# Fitting a nanobody to a bacterial nucleotidyl transferase domain

The surface covered by this nanobody combined the target's N-terminal segment, the end of a helix and several strands. Much of it was hydrophobic, with charged side chains and exposed backbone nearby. The target was a bacterial polymerase nucleotidyl transferase domain-containing protein.

Target sequence: MPICQRHGIHRLSAFGSRTKGTARPDSDLDLLVEFEPGQVPGLIGLSAIEIELTEALGVKVDLRTAQELSPYFREDVLRQAQVVYDASGRAP

Starting nanobody: QLQLVESGGGLVQAGGSMRLSCAASRNIADTLVGWHRQAPGKQRELVAKILLGIAIYADSVKGRFTISRDNTKNTVYLQMNSLKVEDTAVYYCAASDDGPSYDYWGQGTQVTVSS

Predicted structure:
């Protein structure tokens, strides 16, 4: 079952140490998520998505929205993040 | 239902390179796909897996193998560089609908590395 479609994910991006090549084997995977309008989950729903991704990948996933990012670094993170899934750019 | 077809295997000299392809019968952009291998007399082992744009590798192949996906072709690739005799195995493409268990398997493709 497609995890991003099932959870209303519009875009998912990687950032942090794994995008910079500084990650070690047990480093968290930092993902920035953007949800479809009207499909933003609550805290419990966000945690469920984190757990599902962690189980599938075998590494701890730390899932963040743009609103949760520090205001001091938000634009830099958004600019540096590498898109790993984009619902709008997906081939039919 | 998802069908997976591997291709690209064959004979290669040690130190050489080879690329395997796994063609899927539907969109796999949001599907966990893994390459596994089984050498004679050994248990099948994960080589690499990809979910979304995120790749995870077995320690034995890190730095030598690269998994990638072309969503326009519904195809996952395994680029194998610096091949060693111990990489000789049947390589299987597998996909999971849900969780860590793989529900769909290809037929396998033989990779033989000679010295």
């Amino acid at each position: 079952m497609p995890i991003c479609q099932r959870h209303g994910i519009h875009r998912l991006s990687a950032f942090g140490s794994r995008t910079k090549g500084t990650a070690r084997p047990d480093s968290d995977l930092d993902l920035l998520v953007e949800f479809e309008p009207g499909q933003v989950p609550g805290l419990i729903g966000l945690s469920a998505i984190e757990i599902e991704l962690t189980e599938a990948l075998g590494v701890k996933v730390d899932l963040r929205t743009a609103q949760e990012l520090s205001p001091y670094f938000r634009e830099d993170v958004l600019r540096q993040a590498q898109v790993v899934y984009d619902a709008s750019g997906r081939a039919p | 239902q998802l069908q997976l077809v591997e291709s690209g295997g064959g004979l290669v000299q040690a130190g050489g390179s080879m690329r395997l392809s796994c063609a899927a019968s539907r969109n796999i952009a949001d599907t966990l796909v893994g390459w596994h291998r089984q050498a004679p007399g050994k248990q099948r082992e994960l080589v690499a897996k990809i979910l979304l744009g995120i790749a995870i590798y077995a320690d034995s192949v890190k730095g030598r193998f690269t998994i990638s996906r072309d969503n326009t072709k519904n195809t996952v690739y395994l680029q194998m560089n610096s091949l060693k005799v111990e990489d000789t195995a049947v390589y299987y493409c597998a996909a999971s609908d849900d969780g860590p268990s793989y529900d769909y398997w290809g037929q396998g493709t033989q990779v033989t590395v000679s010295s």

All structures and binding changes described here came from computation, not experiment. Numbering runs sequentially along each chain and follows no antibody scheme.

## L51D + G53Q + I56F + P100T

In the starting binder, L51 lay against target L57, I56 against target V59, and P100 grazed target E55. Binder G53 shared a backbone hydrogen bond with target V84. The variant was predicted to perform far worse than the start. It had no reliable pose, so its contacts were unknown. Placing a charge against leucine may have been one cost.

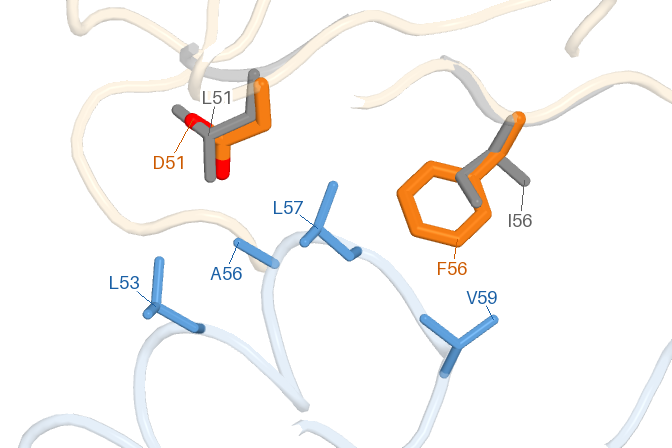
L51D and I56F are overlaid on the earlier pose near target L53, A56, L57 and V59, with old side chains gray, new ones orange and target residues blue. These views use one predicted model apiece and draw its polar contacts as dashes; a bond that most other predictions lack is treated as absent in the text.

## D30L + L51N + G53N

Binder D30, in CDR1, hydrogen-bonded to the backbone of target I3, C4 and Q5, while L51 and G53 met target L57 and V84. When assessed, the variant fell far below the start in predicted binding. No dependable complex emerged. Aspartate can cap the free amides at the beginning of a helix, a role leucine probably left unfilled.

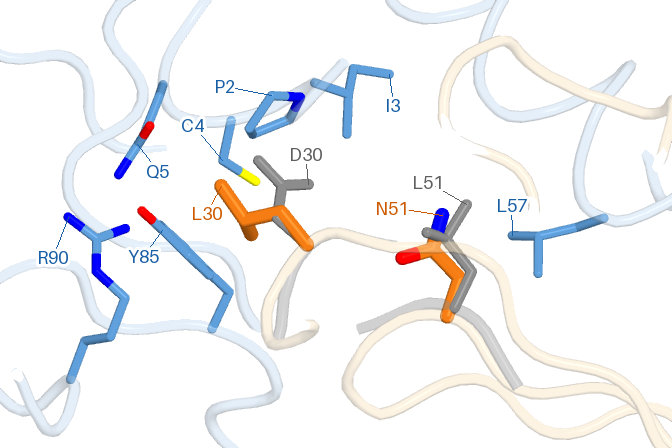
D30L and L51N are overlaid on the earlier pose near target I3, C4, Q5 and L57.

## D30K + K49W + L52M

Alongside the helix-capping D30, binder K49 hydrogen-bonded to the backbone of target A56 and L57, and L52 rested on target C4 and Y85. Carrying these mutations, the binder formed a far weaker predicted interaction than the start. Its placement was uncertain, plausibly because two sets of hydrogen bonds were disturbed together.

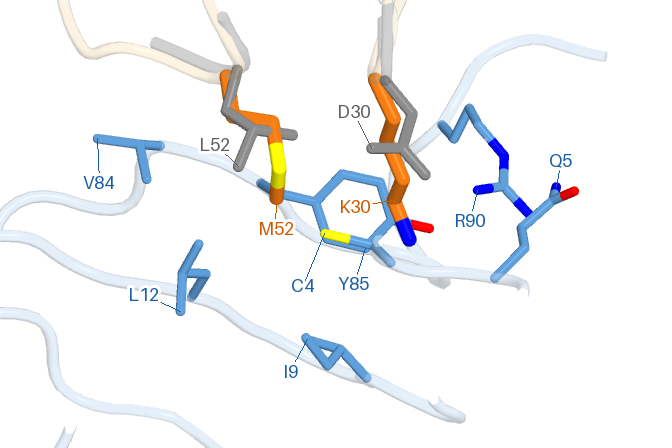
D30K and L52M are overlaid on the earlier pose near target C4, Q5 and Y85.

## N27D + D30R + K49S + D97Y

Binder N27 had no consistent partner and D97 only brushed target M1, whereas D30 and K49 held the target's backbone. This variant was a far worse predicted binder than the start. It found no clear pose, and replacing D30 and K49 was again the likeliest cause.

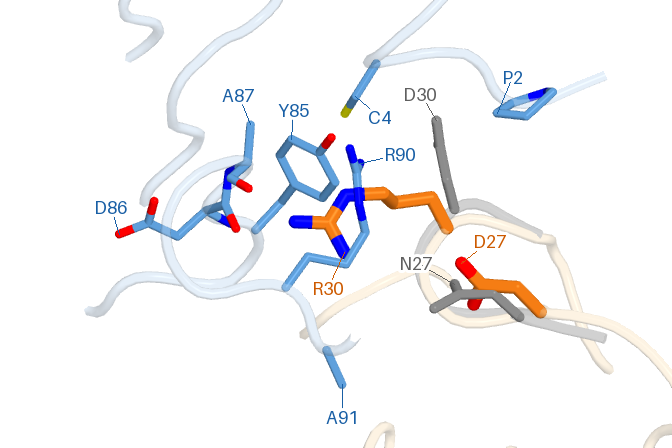
D30R and N27D are overlaid on the earlier pose near target P2, C4, Y85 and R90.

## A29M + T31Y + L52F + G53L

Binder A29 and T31 made no lasting contacts, L52 touched target C4 and Y85, and G53 bonded to the backbone of target V84. The variant was predicted to perform better than the start and became the best design so far.

Binder F52 additionally reached target L12, L53 and V84. The binder's own L53 kept the backbone bond and leaned on target V84 and P92, while M29 met target Y85 and Y31 met target P2. Greater hydrophobic coverage apparently outweighed D30's lost bonds to target I3 and C4, although no single mutation could be credited.

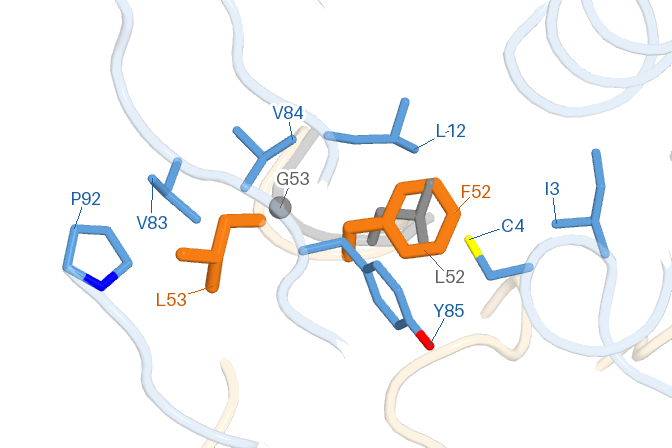
L52F and G53L are shown with target C4, L12, V84, Y85 and P92.

## I54M

Binder I54 sat among target L29, L31, L57 and V84. On assessment, the variant was predicted to underperform the best design so far. M54 touched the same residues, but its neighbours shifted: F52 traded target L53 and V84 for I3, and Y31 left target P2. Branched isoleucine probably seated the loop better than flexible methionine.

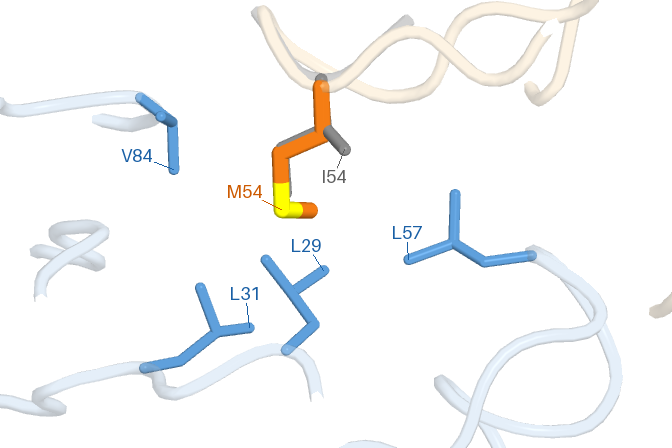
I54M is shown among target L29, L31, L57 and V84.

## D30Y + L53M + D97K

Binder D30 now lay against target P2 and Y85, L53 against target V84 and P92, and D97 against target P2. With these mutations, the modelled interaction was far weaker than that of the best design so far. No trustworthy pose remained, perhaps because tyrosine was too bulky for the aspartate's site.

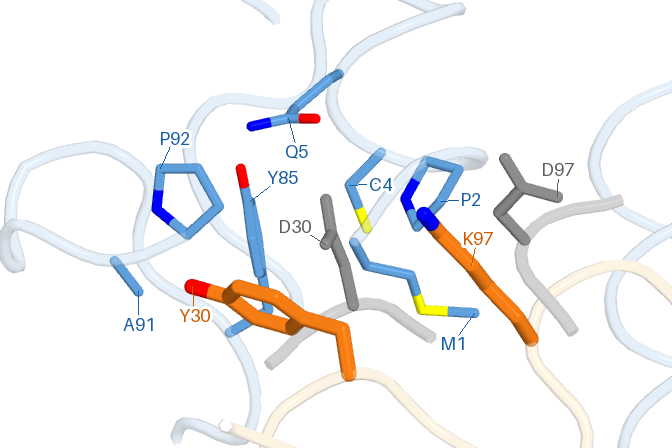
D30Y and D97K are shown with target M1, P2, Q5 and Y85.

## Y31I + L53G + P100L

Binder Y31 contacted target P2, L53 held target V84 and P92, and P100 rested on target E55. The variant was a worse predicted binder than the best design so far. L100 retained its contact, but I31 and G53 only skimmed their partners, and the backbone bond to target V84 disappeared. The smaller side chains likely gave up useful packing.

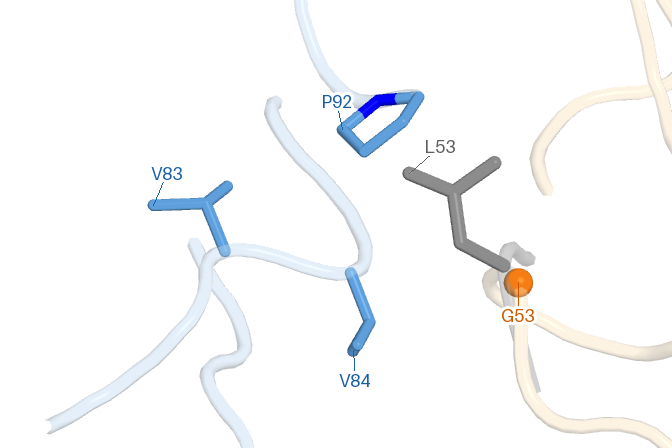
L53G is shown beside target V83, V84 and P92.

## D98N

Binder D98, in CDR3, made only glancing contact with target R6 and E52. The variant was predicted to perform on par with the best design so far and was not kept. N98 sat just as loosely, suggesting that charge mattered little between these oppositely charged target residues.

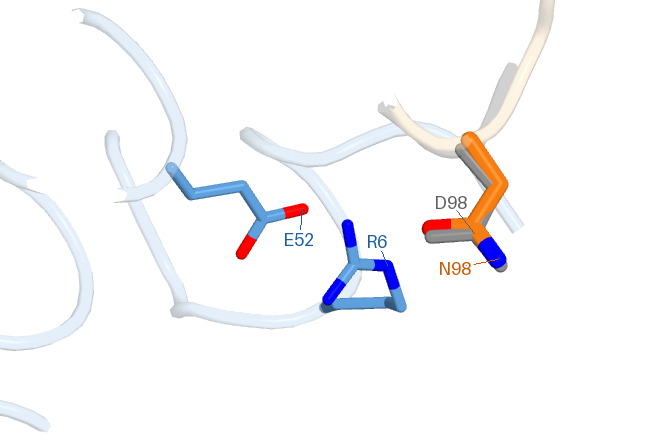
D98N is shown with target R6 and E52.

## K49W

Binder K49 lay on target L57 and bonded to the backbone of target A56 and L57. Assessed alone, this mutation left predicted binding far below the best design so far. The binder could not be placed reliably. Lysine suits the free carbonyls at a helix's end, and a bulky, neutral ring probably could not substitute.

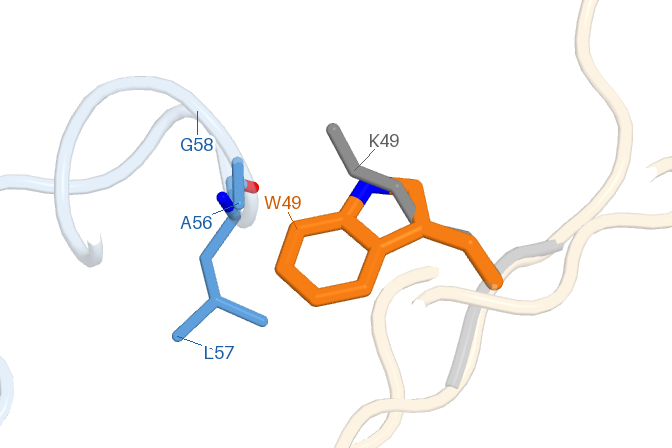
K49W is overlaid on the earlier pose near target A56, L57 and G58.

## A55G + I56V + D97E

Binder A55 had no regular partner, I56 touched target V59, and D97 touched target P2. Carrying these mutations, the binder formed a stronger predicted interaction than the best design so far, and all three were kept.

E97 contacted target M1 and P2 and hydrogen-bonded to the M1 backbone, while D30 gained a bond to target Q5. G55 remained uninvolved, and V56 only grazed target L57 and V59. Glutamate's longer reach may have helped, but it was not tested alone.

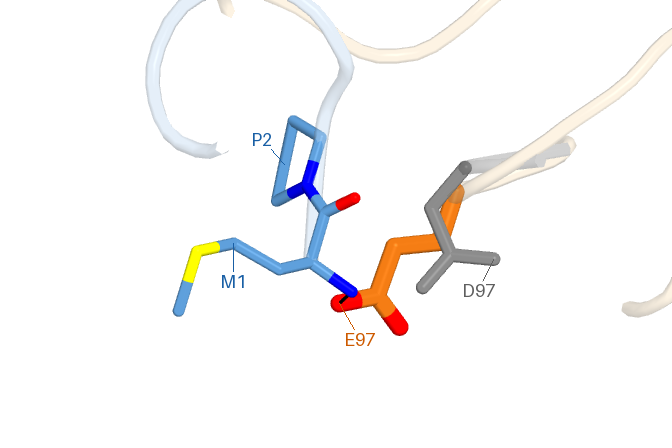
D97E is shown beside target M1 and P2.

## D30L + Y31K + V56L

Binder D30 bonded to target Q5 and touched target P2 and Y85. Y31 also covered target P2, and V56 brushed target L57 and V59. The variant was a far worse predicted binder than the best design so far. Its pose was unresolved, possibly because CDR1 lost both an acid and an aromatic ring.

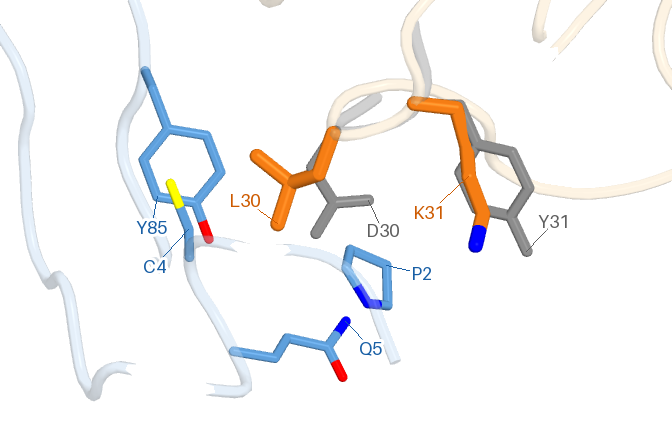
D30L and Y31K are overlaid on the earlier pose near target P2, C4, Q5 and Y85.

## F52G + L53E + D98E

Binder F52 occupied the patch around target C4, L12 and Y85, binder L53 held target V84, and D98 now formed a salt bridge with target R6. The variant was predicted to perform far worse than the best design so far. No convincing complex formed. Removing the ring and adding a charge beside it probably undid the hydrophobic centre.

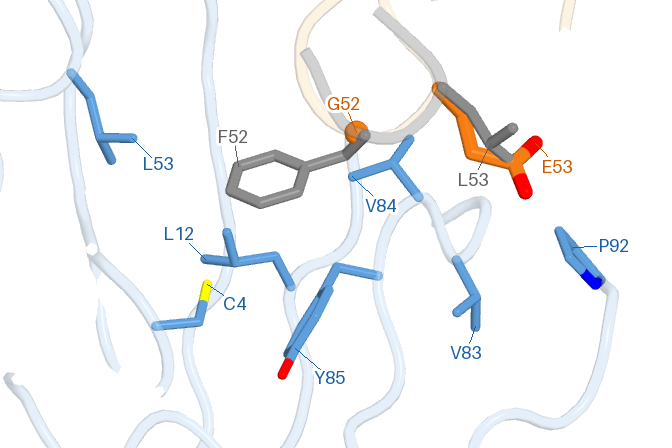
Binder mutations F52G and L53E are overlaid on the earlier pose near target C4, L12, V84 and Y85.

## L51I

Binder L51 rested on target L57. On assessment, the variant was predicted to underperform the best design so far by a wide margin. It had no reliable pose, and the known contacts did not explain so large an effect. Branching closer to the backbone might have distorted CDR2.

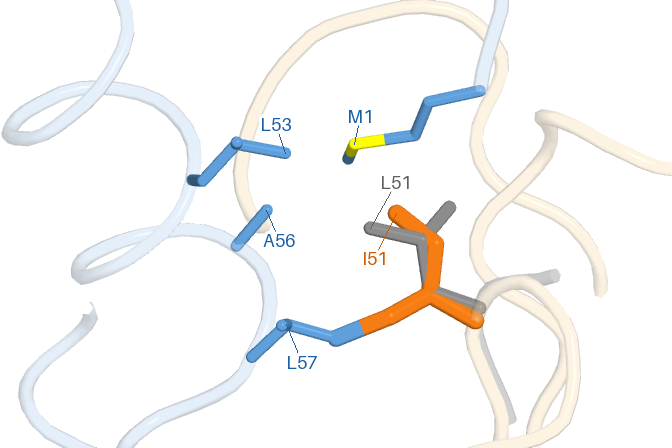
L51I is overlaid on the earlier pose near target M1, L53, A56 and L57.

## P100H

Binder P100 scarcely reached target E55 and A56. With histidine there, the modelled interaction was stronger than that of the best design so far, and the mutation was kept.

H100 lay against target E52 and hydrogen-bonded to it. Elsewhere, M29 reached target A87 and the D98 backbone bonded to target R6, while binder L32 left target A56. The gain likely came from offering the glutamate a hydrogen-bond donor, which proline lacks.

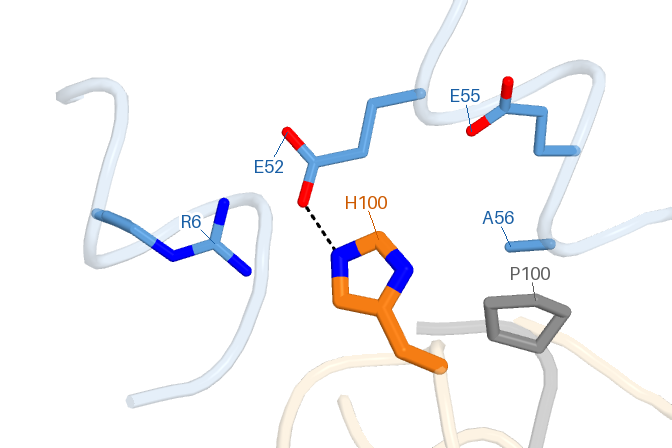
P100H is shown with target R6, E52, E55 and A56.

## D30E + L53G + E97P

Binder D30 now formed a salt bridge with target R90, L53 covered target V84, and E97 touched target M1 and P2. The variant was a worse predicted binder than the best design so far.

E30 kept the bridge and added hydrogen bonds to target Q5 and Y85. However, G53 retained only its backbone bond, P97 hardly met its partners, and M29 left target A87. Lost packing seemingly outweighed the new polar contacts.

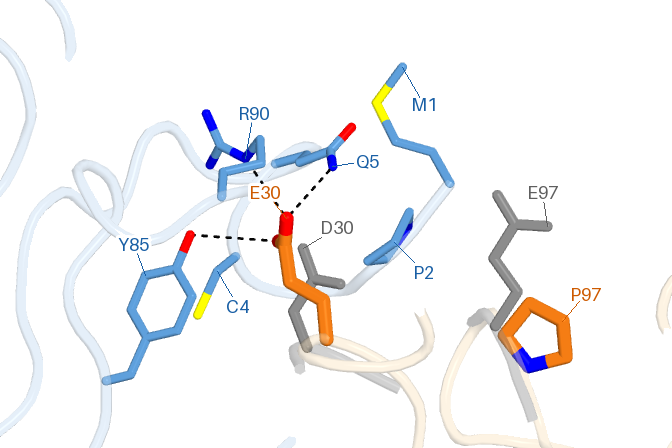
D30E and E97P are shown with target M1, P2, Q5, Y85 and R90.

## D30Y + F52K + E97Y + D98E

Binder D30 paired with target R90, F52 filled the hydrophobic patch, E97 touched target M1 and P2, and D98's backbone bonded to target R6. The variant was predicted to perform far worse than the best design so far. Its position was uncertain. Burying lysine and removing the salt bridge were both plausible penalties.

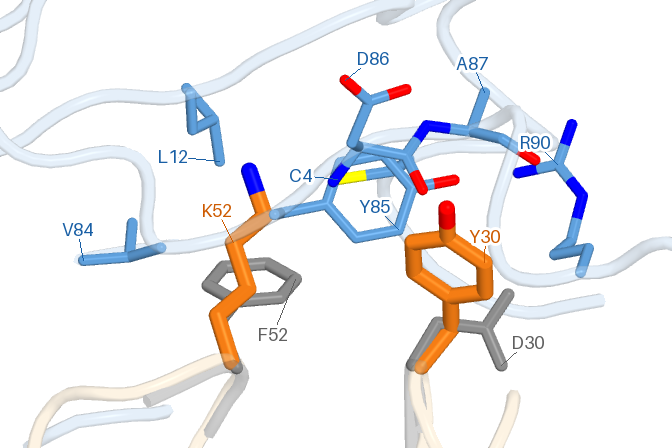
F52K and D30Y are overlaid on the earlier pose near target C4, L12, Y85 and R90.

## G99F

Binder G99 lightly touched target I3 and A56. When assessed, the variant fell far below the best design so far in predicted binding. F99 pressed against target I3, E52 and A56, but M29 lost target A87 and G89, and K49 lost its bond to target L57. The ring probably made local contacts at the expense of the overall fit.

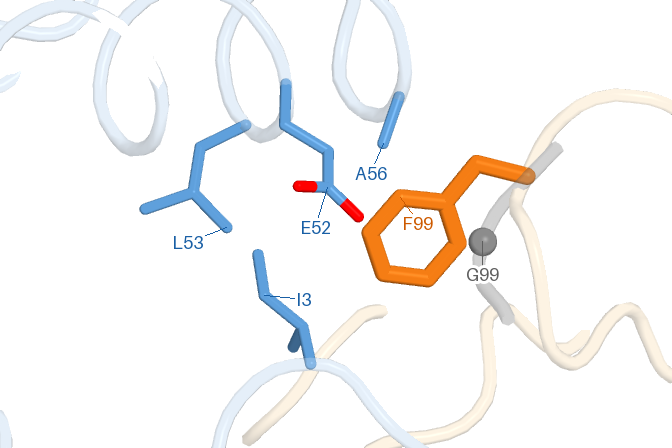
G99F is shown with target I3, E52, L53 and A56.

## K49V + F52L + I54M + G99F

Binder K49 bonded to target A56 and L57, F52 and I54 covered the hydrophobic surface around target V84, and G99 skimmed target I3 and A56. With these mutations, the modelled interaction was far weaker than that of the best design so far. No clear pose emerged. I54M and G99F had each been unfavorable alone, and losing the lysine and the ring at 52 may have added to the cost.

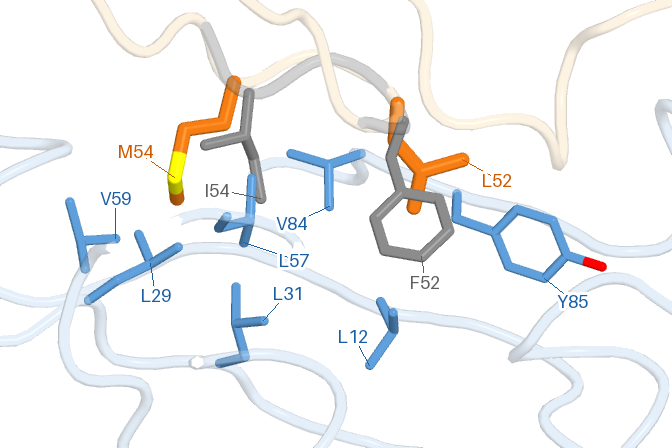
F52L and I54M are overlaid on the earlier pose near target L12, L29, L31, L57 and V84.

## The resulting design

The best design overall carried A29M + T31Y + L52F + G53L + A55G + I56V + D97E + P100H. It was predicted to bind far better than the start, with a confidently modelled interface.

Final sequence: QLQLVESGGGLVQAGGSMRLSCAASRNIMDYLVGWHRQAPGKQRELVAKILFLIGVYADSVKGRFTISRDNTKNTVYLQMNSLKVEDTAVYYCAASEDGHSYDYWGQGTQVTVSS

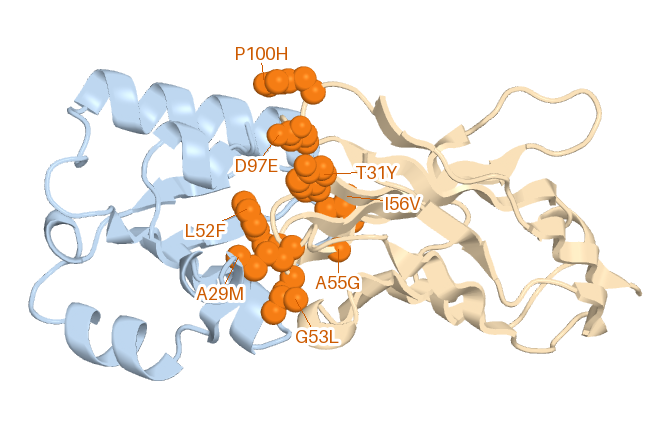
The whole final complex is shown with the target pale blue, the binder pale orange and side chains that differ from the start as orange spheres.

## What this target wants from a binder

The predictions favored a hydrophobic CDR2 at the centre. Binder F52 covered target C4, L12, L53, V84 and Y85, while I54 sat among target L29, L31, L57 and V84. Leucines at binder positions 51 and 53 met target L57 and V84, respectively. In CDR1, M29 and Y31 extended the packing, although their individual contributions were never separated.

Around that centre, the predictions favored matched polar groups: binder K49 at the backbone of target A56 and L57, H100 at target E52, and D30 near target R90. The case for an acid at 30, like that for E97 at the target's N-terminus, rested on combined mutations. Position 98 tolerated asparagine.

The predictions argued against bulky rings at binder positions 49 and 99 and, less directly, against charges in the hydrophobic centre or glycine at 53. Even L51I and I54M weakened predicted binding, so side-chain shape appeared to matter along with hydrophobicity.